# Reading a nanobody's interface with a bacterial ferredoxin domain

The starting design is a 126-residue nanobody that sits against an acidic face of its target, a bacterial 2Fe-2S ferredoxin-type domain-containing protein. All structures and binding effects here are inferred by computation, and none has been observed in an experiment.

Target sequence: MDQAAKIKLHISGKTYEIECDPDETVLEAALRQDIDAPYSCMSGTCNACQAKVVAGKVEMETCEALTPEEVESGECLTCQAHPTTNSIELRYPI

Starting nanobody: QVQLVESGGGPVEAGGSLRLSCAASGRTRHTLTMAWFRQAPGKEREFLSVLFLLSDSVSIADSVKGRFTMSRDPAKITVYLQMNGLKPEDTAVYYCAAGVTMNVLRARSERMYYDWGQGTQVTVSS

Predicted complex (target, then binder):
């Protein structure tokens, strides 16, 4: 992505609209914009930051904590995920 | 916003030492990473070191490894850059930056930092 992507996040019954710069992950964009998104390892080896992509697409630096089936169903590790479409929508399990 | 204030710069003779400080204040609750960069006249900004606040781990650029060390005040968000064996080529404006990335490789890029200090001049005379 050459431009910032628009992200809609659904967390704990709340919806946030933020921007994600080309070089940052979804989680990093949320944190710098003062959103309390969940995380633990930030390395892709746990699933604390897991969310489902319900619109748009992402690519991940690594997805070790996800099964291939989870990735194909739209699950991503937000600490590793970069948007590949101009907008995306994500839903956290909480 | 995070406010960053550098101090400790100034003139120093070659072979000497300086300790730079950077105090962070404001909305720091998501600040996870603090870094030092420098920019010499006519050159691009250069990564020097980064401290990851959650783990207290430090990564230092190879060009200054063994001469520069980075640390922090455990009681507050203040980081230090200890510079020993200073050389004329270390002359630059030194900047403190704050960000949220915990990725070791991306943390070396100035693009990952959204809050910056005004810089402090270090001038090393021969």
């Amino acid at each position: 992505m050459d431009q910032a992507a628009k992200i809609k996040l659904h967390i704990s019954g709340k919806t946030y609209e933020i921007e994600c710069d080309p070089d940052e992950t979804v989680l990093e964009a949320a944190l710098r914009q003062d959103i309390d998104a969940p995380y633990s390892c930030m390395s892709g080896t746990c699933n604390a930051c897991q969310a489902k992509v319900v619109a748009g697409k992402v690519e991940m630096e690594t997805c070790e904590a996800l099964t291939p089936e989870e990735v194909e169903s739209g699950e991503c590790l937000t600490c590793q995920a970069h948007p590949t479409t101009n907008s995306i929508e994500l839903r956290y399990p909480i | 916003q995070v406010q960053l204030v550098e101090s400790g710069g100034g003139p120093v003779e070659a072979g000497g030492s300086l300790r730079l400080s950077c105090a962070a204040s404001g909305r720091t609750r998501h600040t996870l990473t603090m870094a030092w960069f420098r920019q010499a006249p006519g050159k691009e900004r250069e990564f020097l070191s980064v401290l990851f606040l959650l783990s207290d781990s430090v990564s230092i650029a190879d060009s200054v490894k063994g001469r520069f060390t980075m640390s922090r005040d455990p009681a507050k968000i203040t980081v230090y850059l200890q510079m020993n064996g200073l050389k004329p080529e270390d002359t630059a404006v030194y900047y403190c930056a704050a960000g949220v990335t915990m990725n070791v490789l991306r943390a070396r890029s100035e693009r990952m930092y959204y809050d910056w200090g005004q810089g402090t001049q270090v001038t090393v005379s021969s």

Residues are numbered sequentially along each chain, without an antibody numbering scheme.

The site centers on a short target helix carrying L27, E28, L31 and R32, with loops on either side. From the binder's CDR1 loop, R27 and R29 form salt bridges with target D34, and R29 also reaches D36. Binder H30 lies against target L31, D34 and D36, hydrogen bonding to the last, while binder L32 touches target M42.

From CDR3, V100 rests on the helix, T101 hydrogen bonds to target E28, and M102 meets target M42. Binder R106 pairs with target E28 and E61, and binder M112 and Y114 cover the loop running from target D21 to E24.

Each variant is compared with the baseline, the best design so far, which at first is this starting design.

## 1. Y to A at position 114

Replacing Y with A at position 114 is predicted to make the binder less potent. In CDR3, the tyrosine hydrogen bonds to target D21 and lies against D21 and R32. Alanine has neither the hydroxyl nor the ring, and the variant finds no reliable pose, which suggests the tyrosine helps anchor the loop.

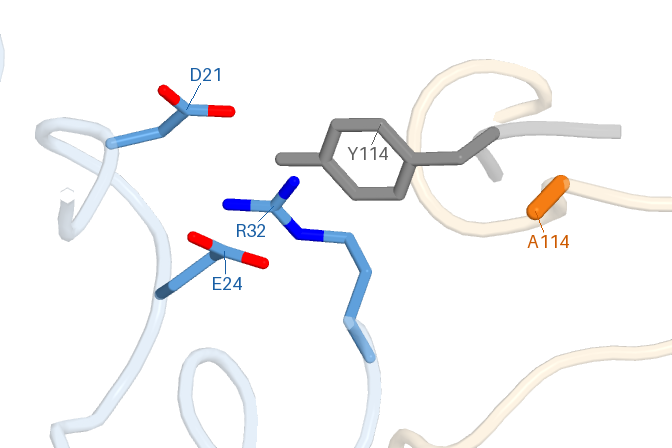
Y to A at position 114 beside target D21, E24 and R32, with the old side chain in gray, the new one in orange and target residues in blue. Each close-up shows one of several predicted models, with close polar atoms joined by dashes; a bond that most other predictions lack is treated as absent in the text.

## 2. L to E at position 32

The variant with L to E at position 32 is classed as reducing predicted affinity. The CDR1 leucine makes a nonpolar contact with target M42, whereas the glutamate version cannot be placed with confidence. A carboxylate is probably a poor neighbor for methionine, especially on an already acidic surface.

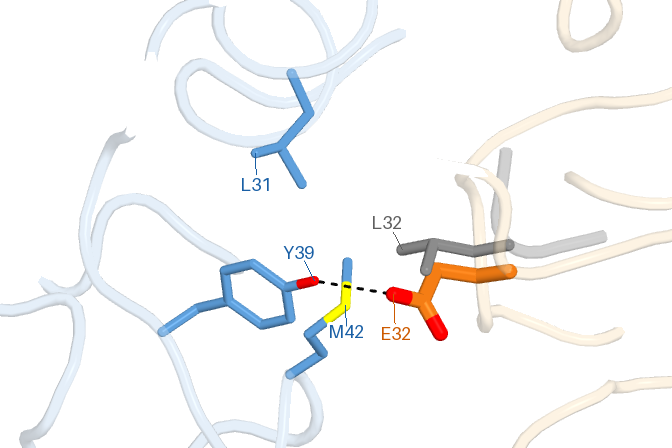
L to E at position 32, with target L31, Y39 and M42.

## 3. R to L at position 29

With R to L at position 29 in place, predicted binding is about the same as the baseline's. The arginine forms salt bridges with target D34 and D36 and a hydrogen bond to the D34 backbone, while leucine only grazes D36. Exposed salt bridges often gain little over contact with water, which may explain the tolerance. The baseline keeps R29.

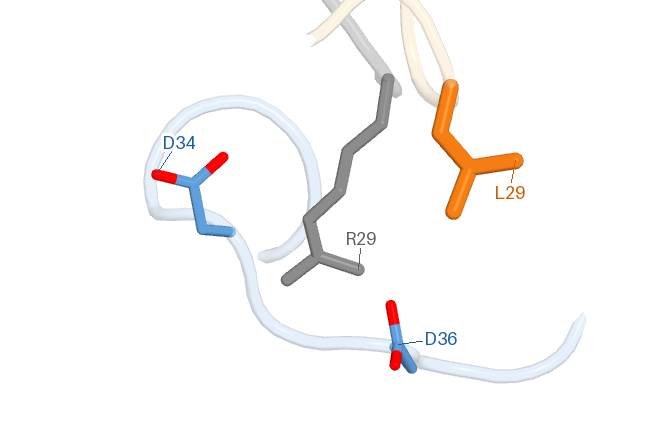
R to L at position 29, with target D34 and D36.

## 4. L to N at position 32 and R to L at position 106

Together, L to N at position 32 and R to L at position 106 are predicted to give a looser complex than the baseline. The first puts a polar amide where leucine met target M42, and the second removes the charge that paired with target E28 and E61. No dependable pose emerges, and either replacement could be responsible.

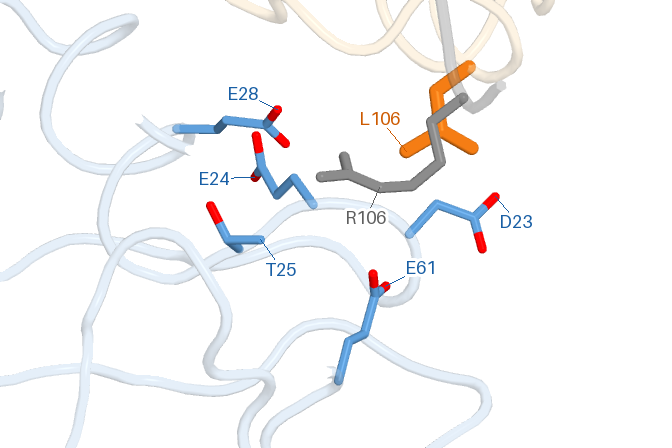
R to L at position 106, with target D23, E24, T25, E28 and E61.

## 5. Y to S at position 114

For this binder, Y to S at position 114 is expected to hinder binding. Serine keeps a hydroxyl, but is probably too short to reach target D21 or cover R32 as tyrosine does. As with alanine, the pose becomes uncertain.

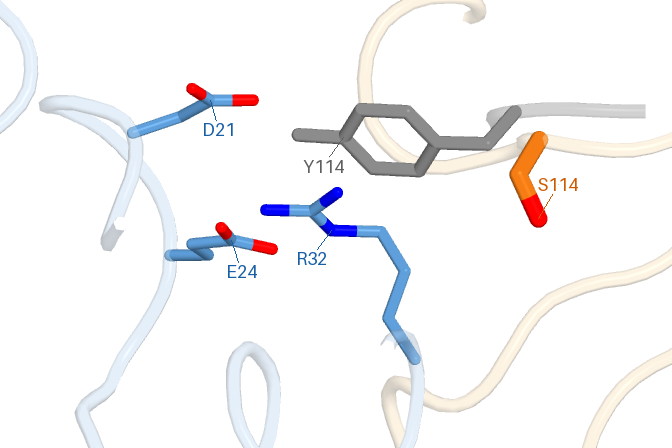
Y to S at position 114, with target D21, E24 and R32.

## 6. R to Y at position 111 and Y to F at position 114

The variant combining R to Y at position 111 with Y to F at position 114 loses predicted strength against the baseline. Binder R111 only brushes target D23, though its charge suits that acidic neighborhood. Phenylalanine keeps the ring at 114 but cannot hydrogen bond to target D21. With both changed and no trustworthy pose, the loss cannot be pinned on the missing hydroxyl.

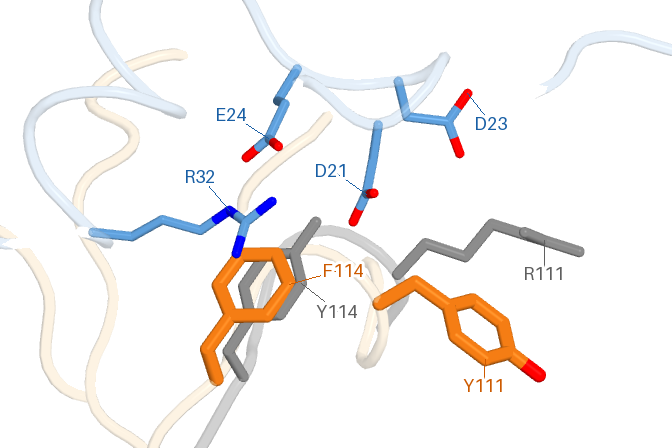
R to Y at position 111 and Y to F at position 114, with target D21, D23, E24 and R32.

## 7. T to M at position 101

Changing T to M at position 101 renders the binder less potent in the prediction. Threonine donates a hydrogen bond to target E28, which the longer, nonpolar methionine side chain cannot do. The variant has no well-defined pose, so this spot seems to prefer a small polar group.

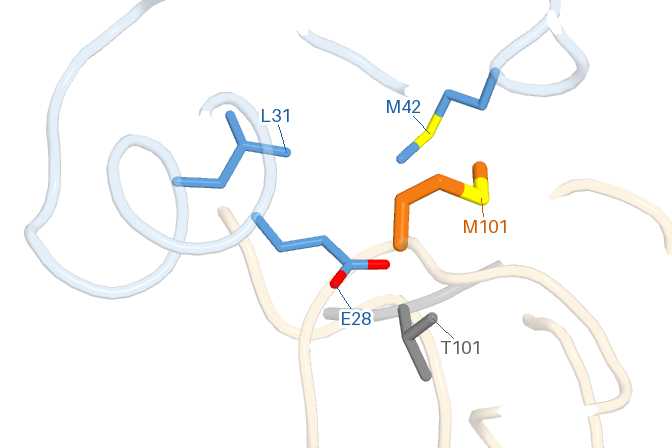
T to M at position 101, laid onto the earlier design's pose, with target E28, L31 and M42.

## 8. R to Y at position 106

R to Y at position 106 falls among the replacements computed to lower affinity. Arginine bridges target E28 and E61 with its positive charge. Tyrosine offers bulk and a hydroxyl but is neutral, and the model no longer settles on a binding arrangement.

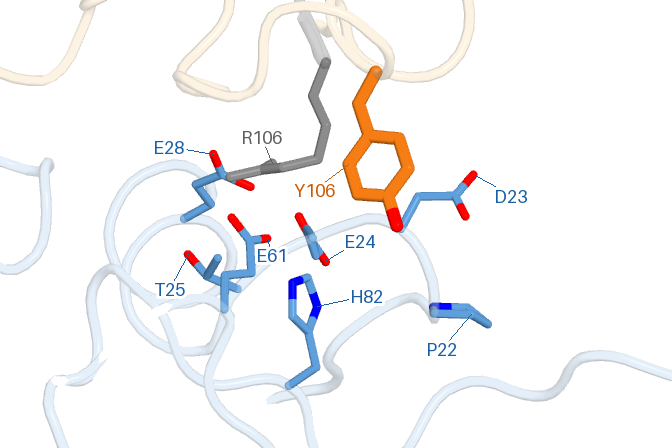
R to Y at position 106, with target P22, D23, E24, T25, E28, E61 and H82.

## 9. R to T at position 106

With R to T at position 106, modelled binding is weaker than the baseline's. Threonine lacks both the reach and the charge to pair with target E28 and E61, and the pose is again unresolved. Since large and small neutral residues both fall short, the positive charge looks important.

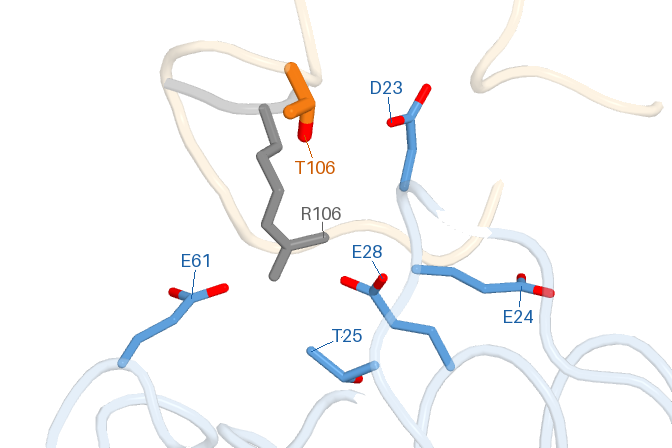
R to T at position 106, with target D23, E24, T25, E28 and E61.

## 10. V to I at position 100 and R to K at position 106

The pairing of V to I at position 100 and R to K at position 106 is flagged by the prediction as probably looser than the baseline. Isoleucine adds bulk where valine already rests on target E28, L31 and R32. Lysine keeps the charge at 106 but lacks arginine's broad hydrogen-bonding head. No convincing pose results, and crowding, poorer charge pairing or both could be the cause.

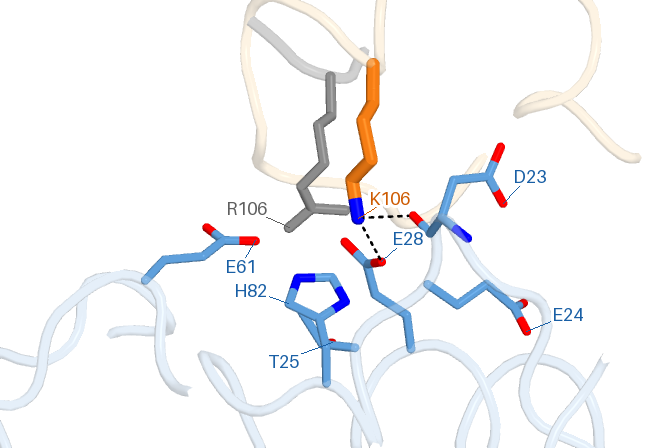
R to K at position 106, with target D23, E24, T25, E28, E61 and H82.

## 11. V to T at position 100

In this design, V to T at position 100 is predicted to help binding. Threonine has nearly valine's shape and still sits against target L31 and R32, but its hydroxyl now hydrogen bonds to the backbone of target E28. Gaining that bond without adding bulk is the likely benefit, even though binder R29 loses its hydrogen bond to the target D34 backbone. This variant becomes the baseline.

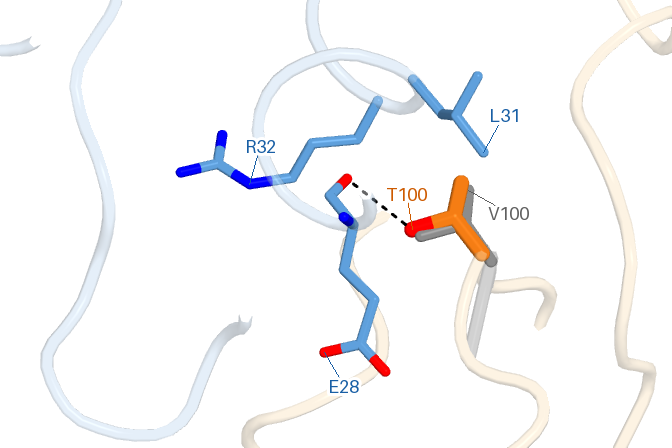
V to T at position 100, with target E28, L31 and R32.

## 12. N to D at position 103

The interaction made with N to D at position 103 is computed to lose strength against the new baseline. The CDR3 asparagine has only a glancing contact with target E61, and aspartate puts a negative charge close to that glutamate. Repulsion plausibly outweighs the gains elsewhere, where binder R27 settles against target D34 and binder R106 hydrogen bonds to the target D23 backbone.

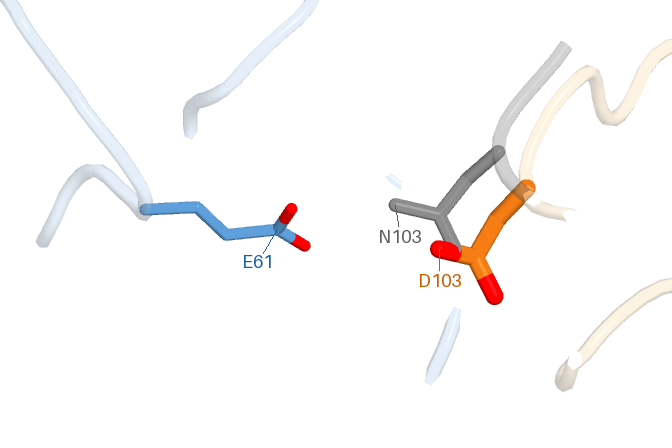
N to D at position 103, with target E61.

## 13. R to Y at position 27

Swapping R for Y at position 27 is expected to leave the binder less potent. Tyrosine still lies against target D34, but the arginine's salt bridge is gone, and binder R29 loses its own bridge to D34 as well. That aspartate appears to prefer a charged partner to an aromatic one.

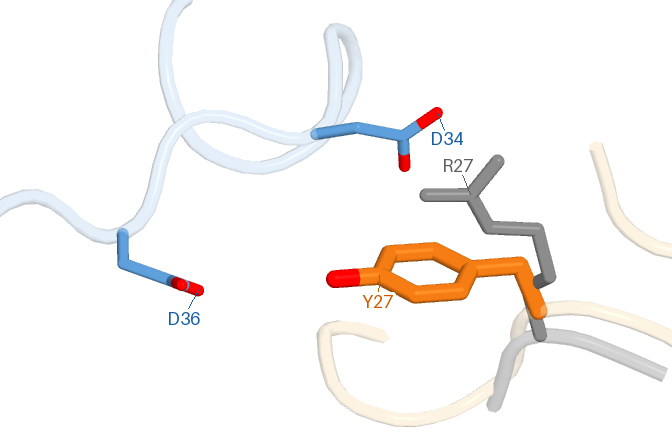
R to Y at position 27, with target D34 and D36.

## 14. T to I at position 100 and Y to D at position 114

The variant with T to I at position 100 and Y to D at position 114 is classed as sharply reducing predicted affinity. Isoleucine cannot make threonine's hydrogen bond to the target E28 backbone. Aspartate removes the ring that lay against target E24 and R32 and brings a negative charge toward D21. The complex cannot be modelled reliably, and each replacement's share is unknown.

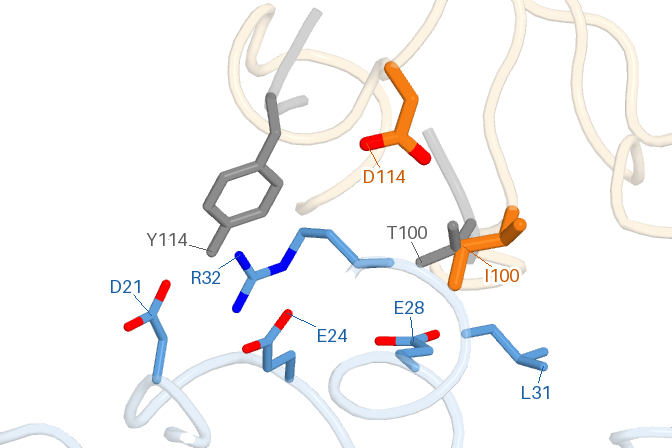
T to I at position 100 and Y to D at position 114, with target D21, E24, E28, L31 and R32.

## 15. L to W at position 53 and M to Y at position 102

With L to W at position 53 and M to Y at position 102 in place, predicted binding is far stronger than the baseline's. Position 53, in CDR2, makes no consistent target contact with either residue.

At 102, methionine touched only target M42. The tyrosine nestles among target L27, E28, M42 and C79, and hydrogen bonds to T25 and the C79 backbone. An aromatic ring with a polar tip suits this mix of greasy side chains and polar groups. Elsewhere, binder R106 now also rests on target E28, while binder L32 loses contact with M42.

The contacts point to Y102 as the likelier source of the gain, but neither replacement is tried alone, and W53 could act indirectly. Both enter the baseline.

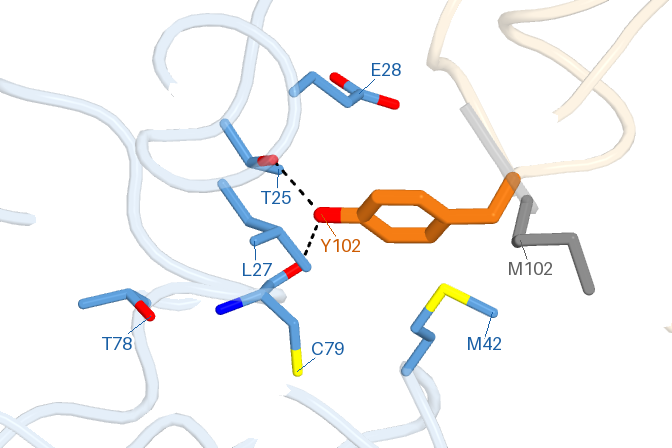
M to Y at position 102, with target T25, L27, E28, M42, T78 and C79.

## 16. Y to L at position 114

Y to L at position 114 is predicted to bind far more loosely than the baseline. Tyrosine hydrogen bonds to target D21 and spans D21, E24 and R32, whereas leucine scarcely reaches R32. Binder M112 also loses its contact with target D23. Nonpolar bulk alone apparently cannot stand in for the ring and its hydroxyl.

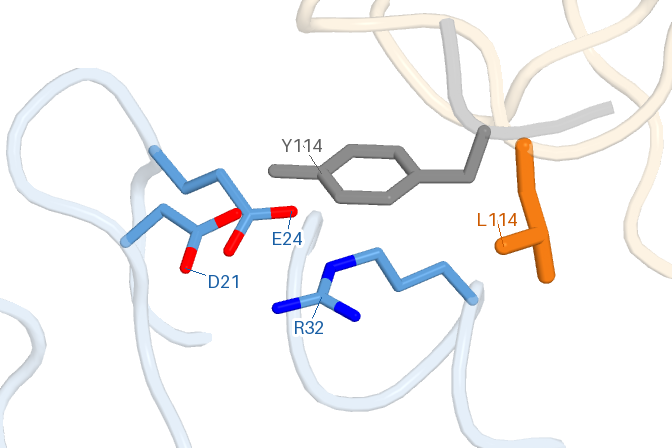
Y to L at position 114, with target D21, E24 and R32.

## 17. N to I at position 103

N to I at position 103 hinders this binder's modelled binding. Both residues only skim target E28 and E61, so the direct contacts explain little. However, binder T101 and R106 stop packing against target E28, and R106 loses its salt bridge there while gaining a hydrogen bond to the target D23 backbone. Aspartate at 103 brought that same new bond, hinting that asparagine helps position the neighboring side chains.

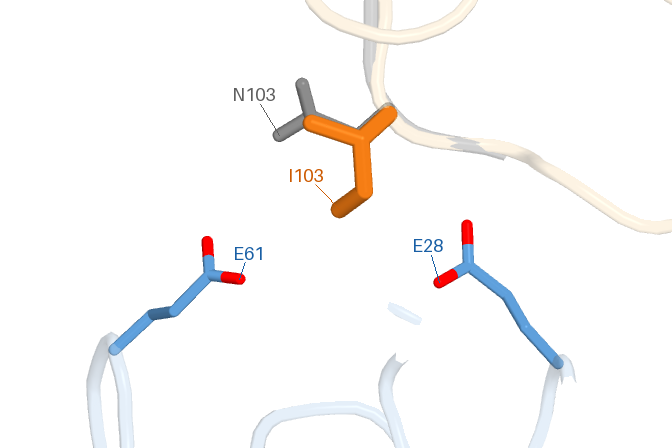
N to I at position 103, with target E28 and E61.

## 18. R to G at position 29

The variant with R to G at position 29 keeps roughly the baseline's predicted strength. The salt bridges to target D34 and D36 disappear, and glycine makes no lasting contact. This agrees with the leucine result and suggests the arginine contributes little overall. It stays in the unchanged baseline.

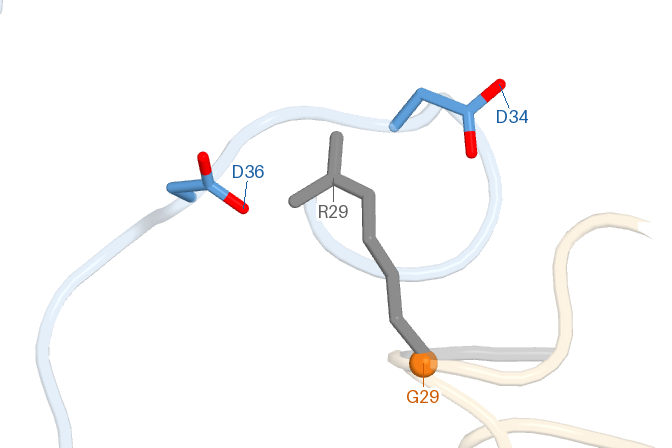
R to G at position 29, with target D34 and D36.

## 19. M to E at position 112

Replacing M with E at position 112 renders the binder far less potent, as modelled. Methionine lies against target D23 and E24 without adding charge. Glutamate would bring another carboxylate to that acidic loop, and repulsion is a likely reason the variant has no credible pose.

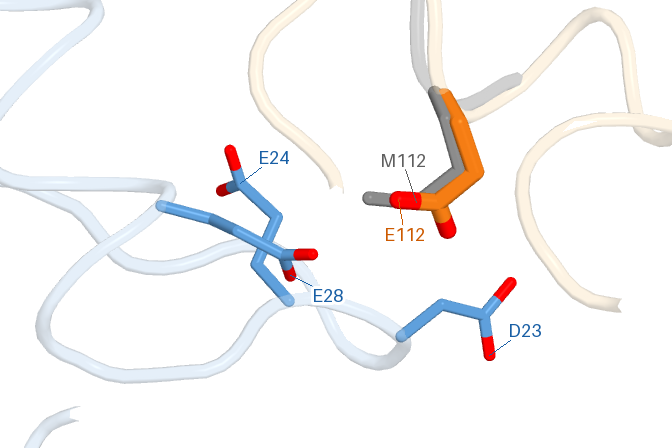
M to E at position 112, laid onto the earlier design's pose, with target D23, E24 and E28.

## The final design

The best design overall is variant 15, which carries L to W at position 53, V to T at position 100 and M to Y at position 102. It is predicted to bind far better than the starting design, with a confidently modelled interface. That interface also includes a salt bridge from binder R111 to target D23 and a hydrogen bond from the binder's framework residue Q1 to the target R32 backbone.

Final nanobody: QVQLVESGGGPVEAGGSLRLSCAASGRTRHTLTMAWFRQAPGKEREFLSVLFWLSDSVSIADSVKGRFTMSRDPAKITVYLQMNGLKPEDTAVYYCAAGTTYNVLRARSERMYYDWGQGTQVTVSS

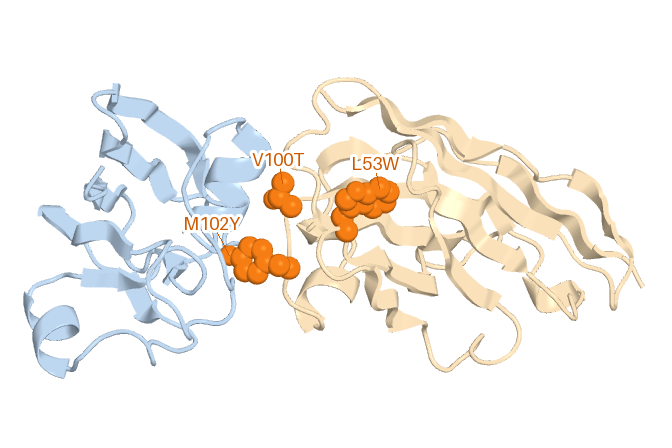
The final complex, with the target in pale blue, the binder in pale orange and the side chains that differ from the start as orange spheres.

## What this target wants from a binder

The predictions favor a CDR3 that combines close fit with hydrogen bonding around the target's helix. That means small hydroxyl-bearing residues at binder positions 100 and 101, where threonines engage the backbone and side chain of target E28. They favor tyrosine at 114, against target D21, E24 and R32, and tyrosine at 102, between target T25, L27, M42 and C79, although the latter is only tested alongside W53.

Positive charge is favored at particular spots: arginine at binder position 106 for target E28 and E61, and at 27 for target D34. Position 29 tolerates losing its charge, so a salt bridge in a model does not by itself show that a residue matters. Asparagine at 103 is preferred to both alternatives tried, despite its slight contact, and uncharged methionine suits 112.

The predictions disfavor acidic residues at binder positions 32, 103 and 112, neutral substitutes for R27 or R106, a long nonpolar side chain at 101, and smaller residues in place of Y114.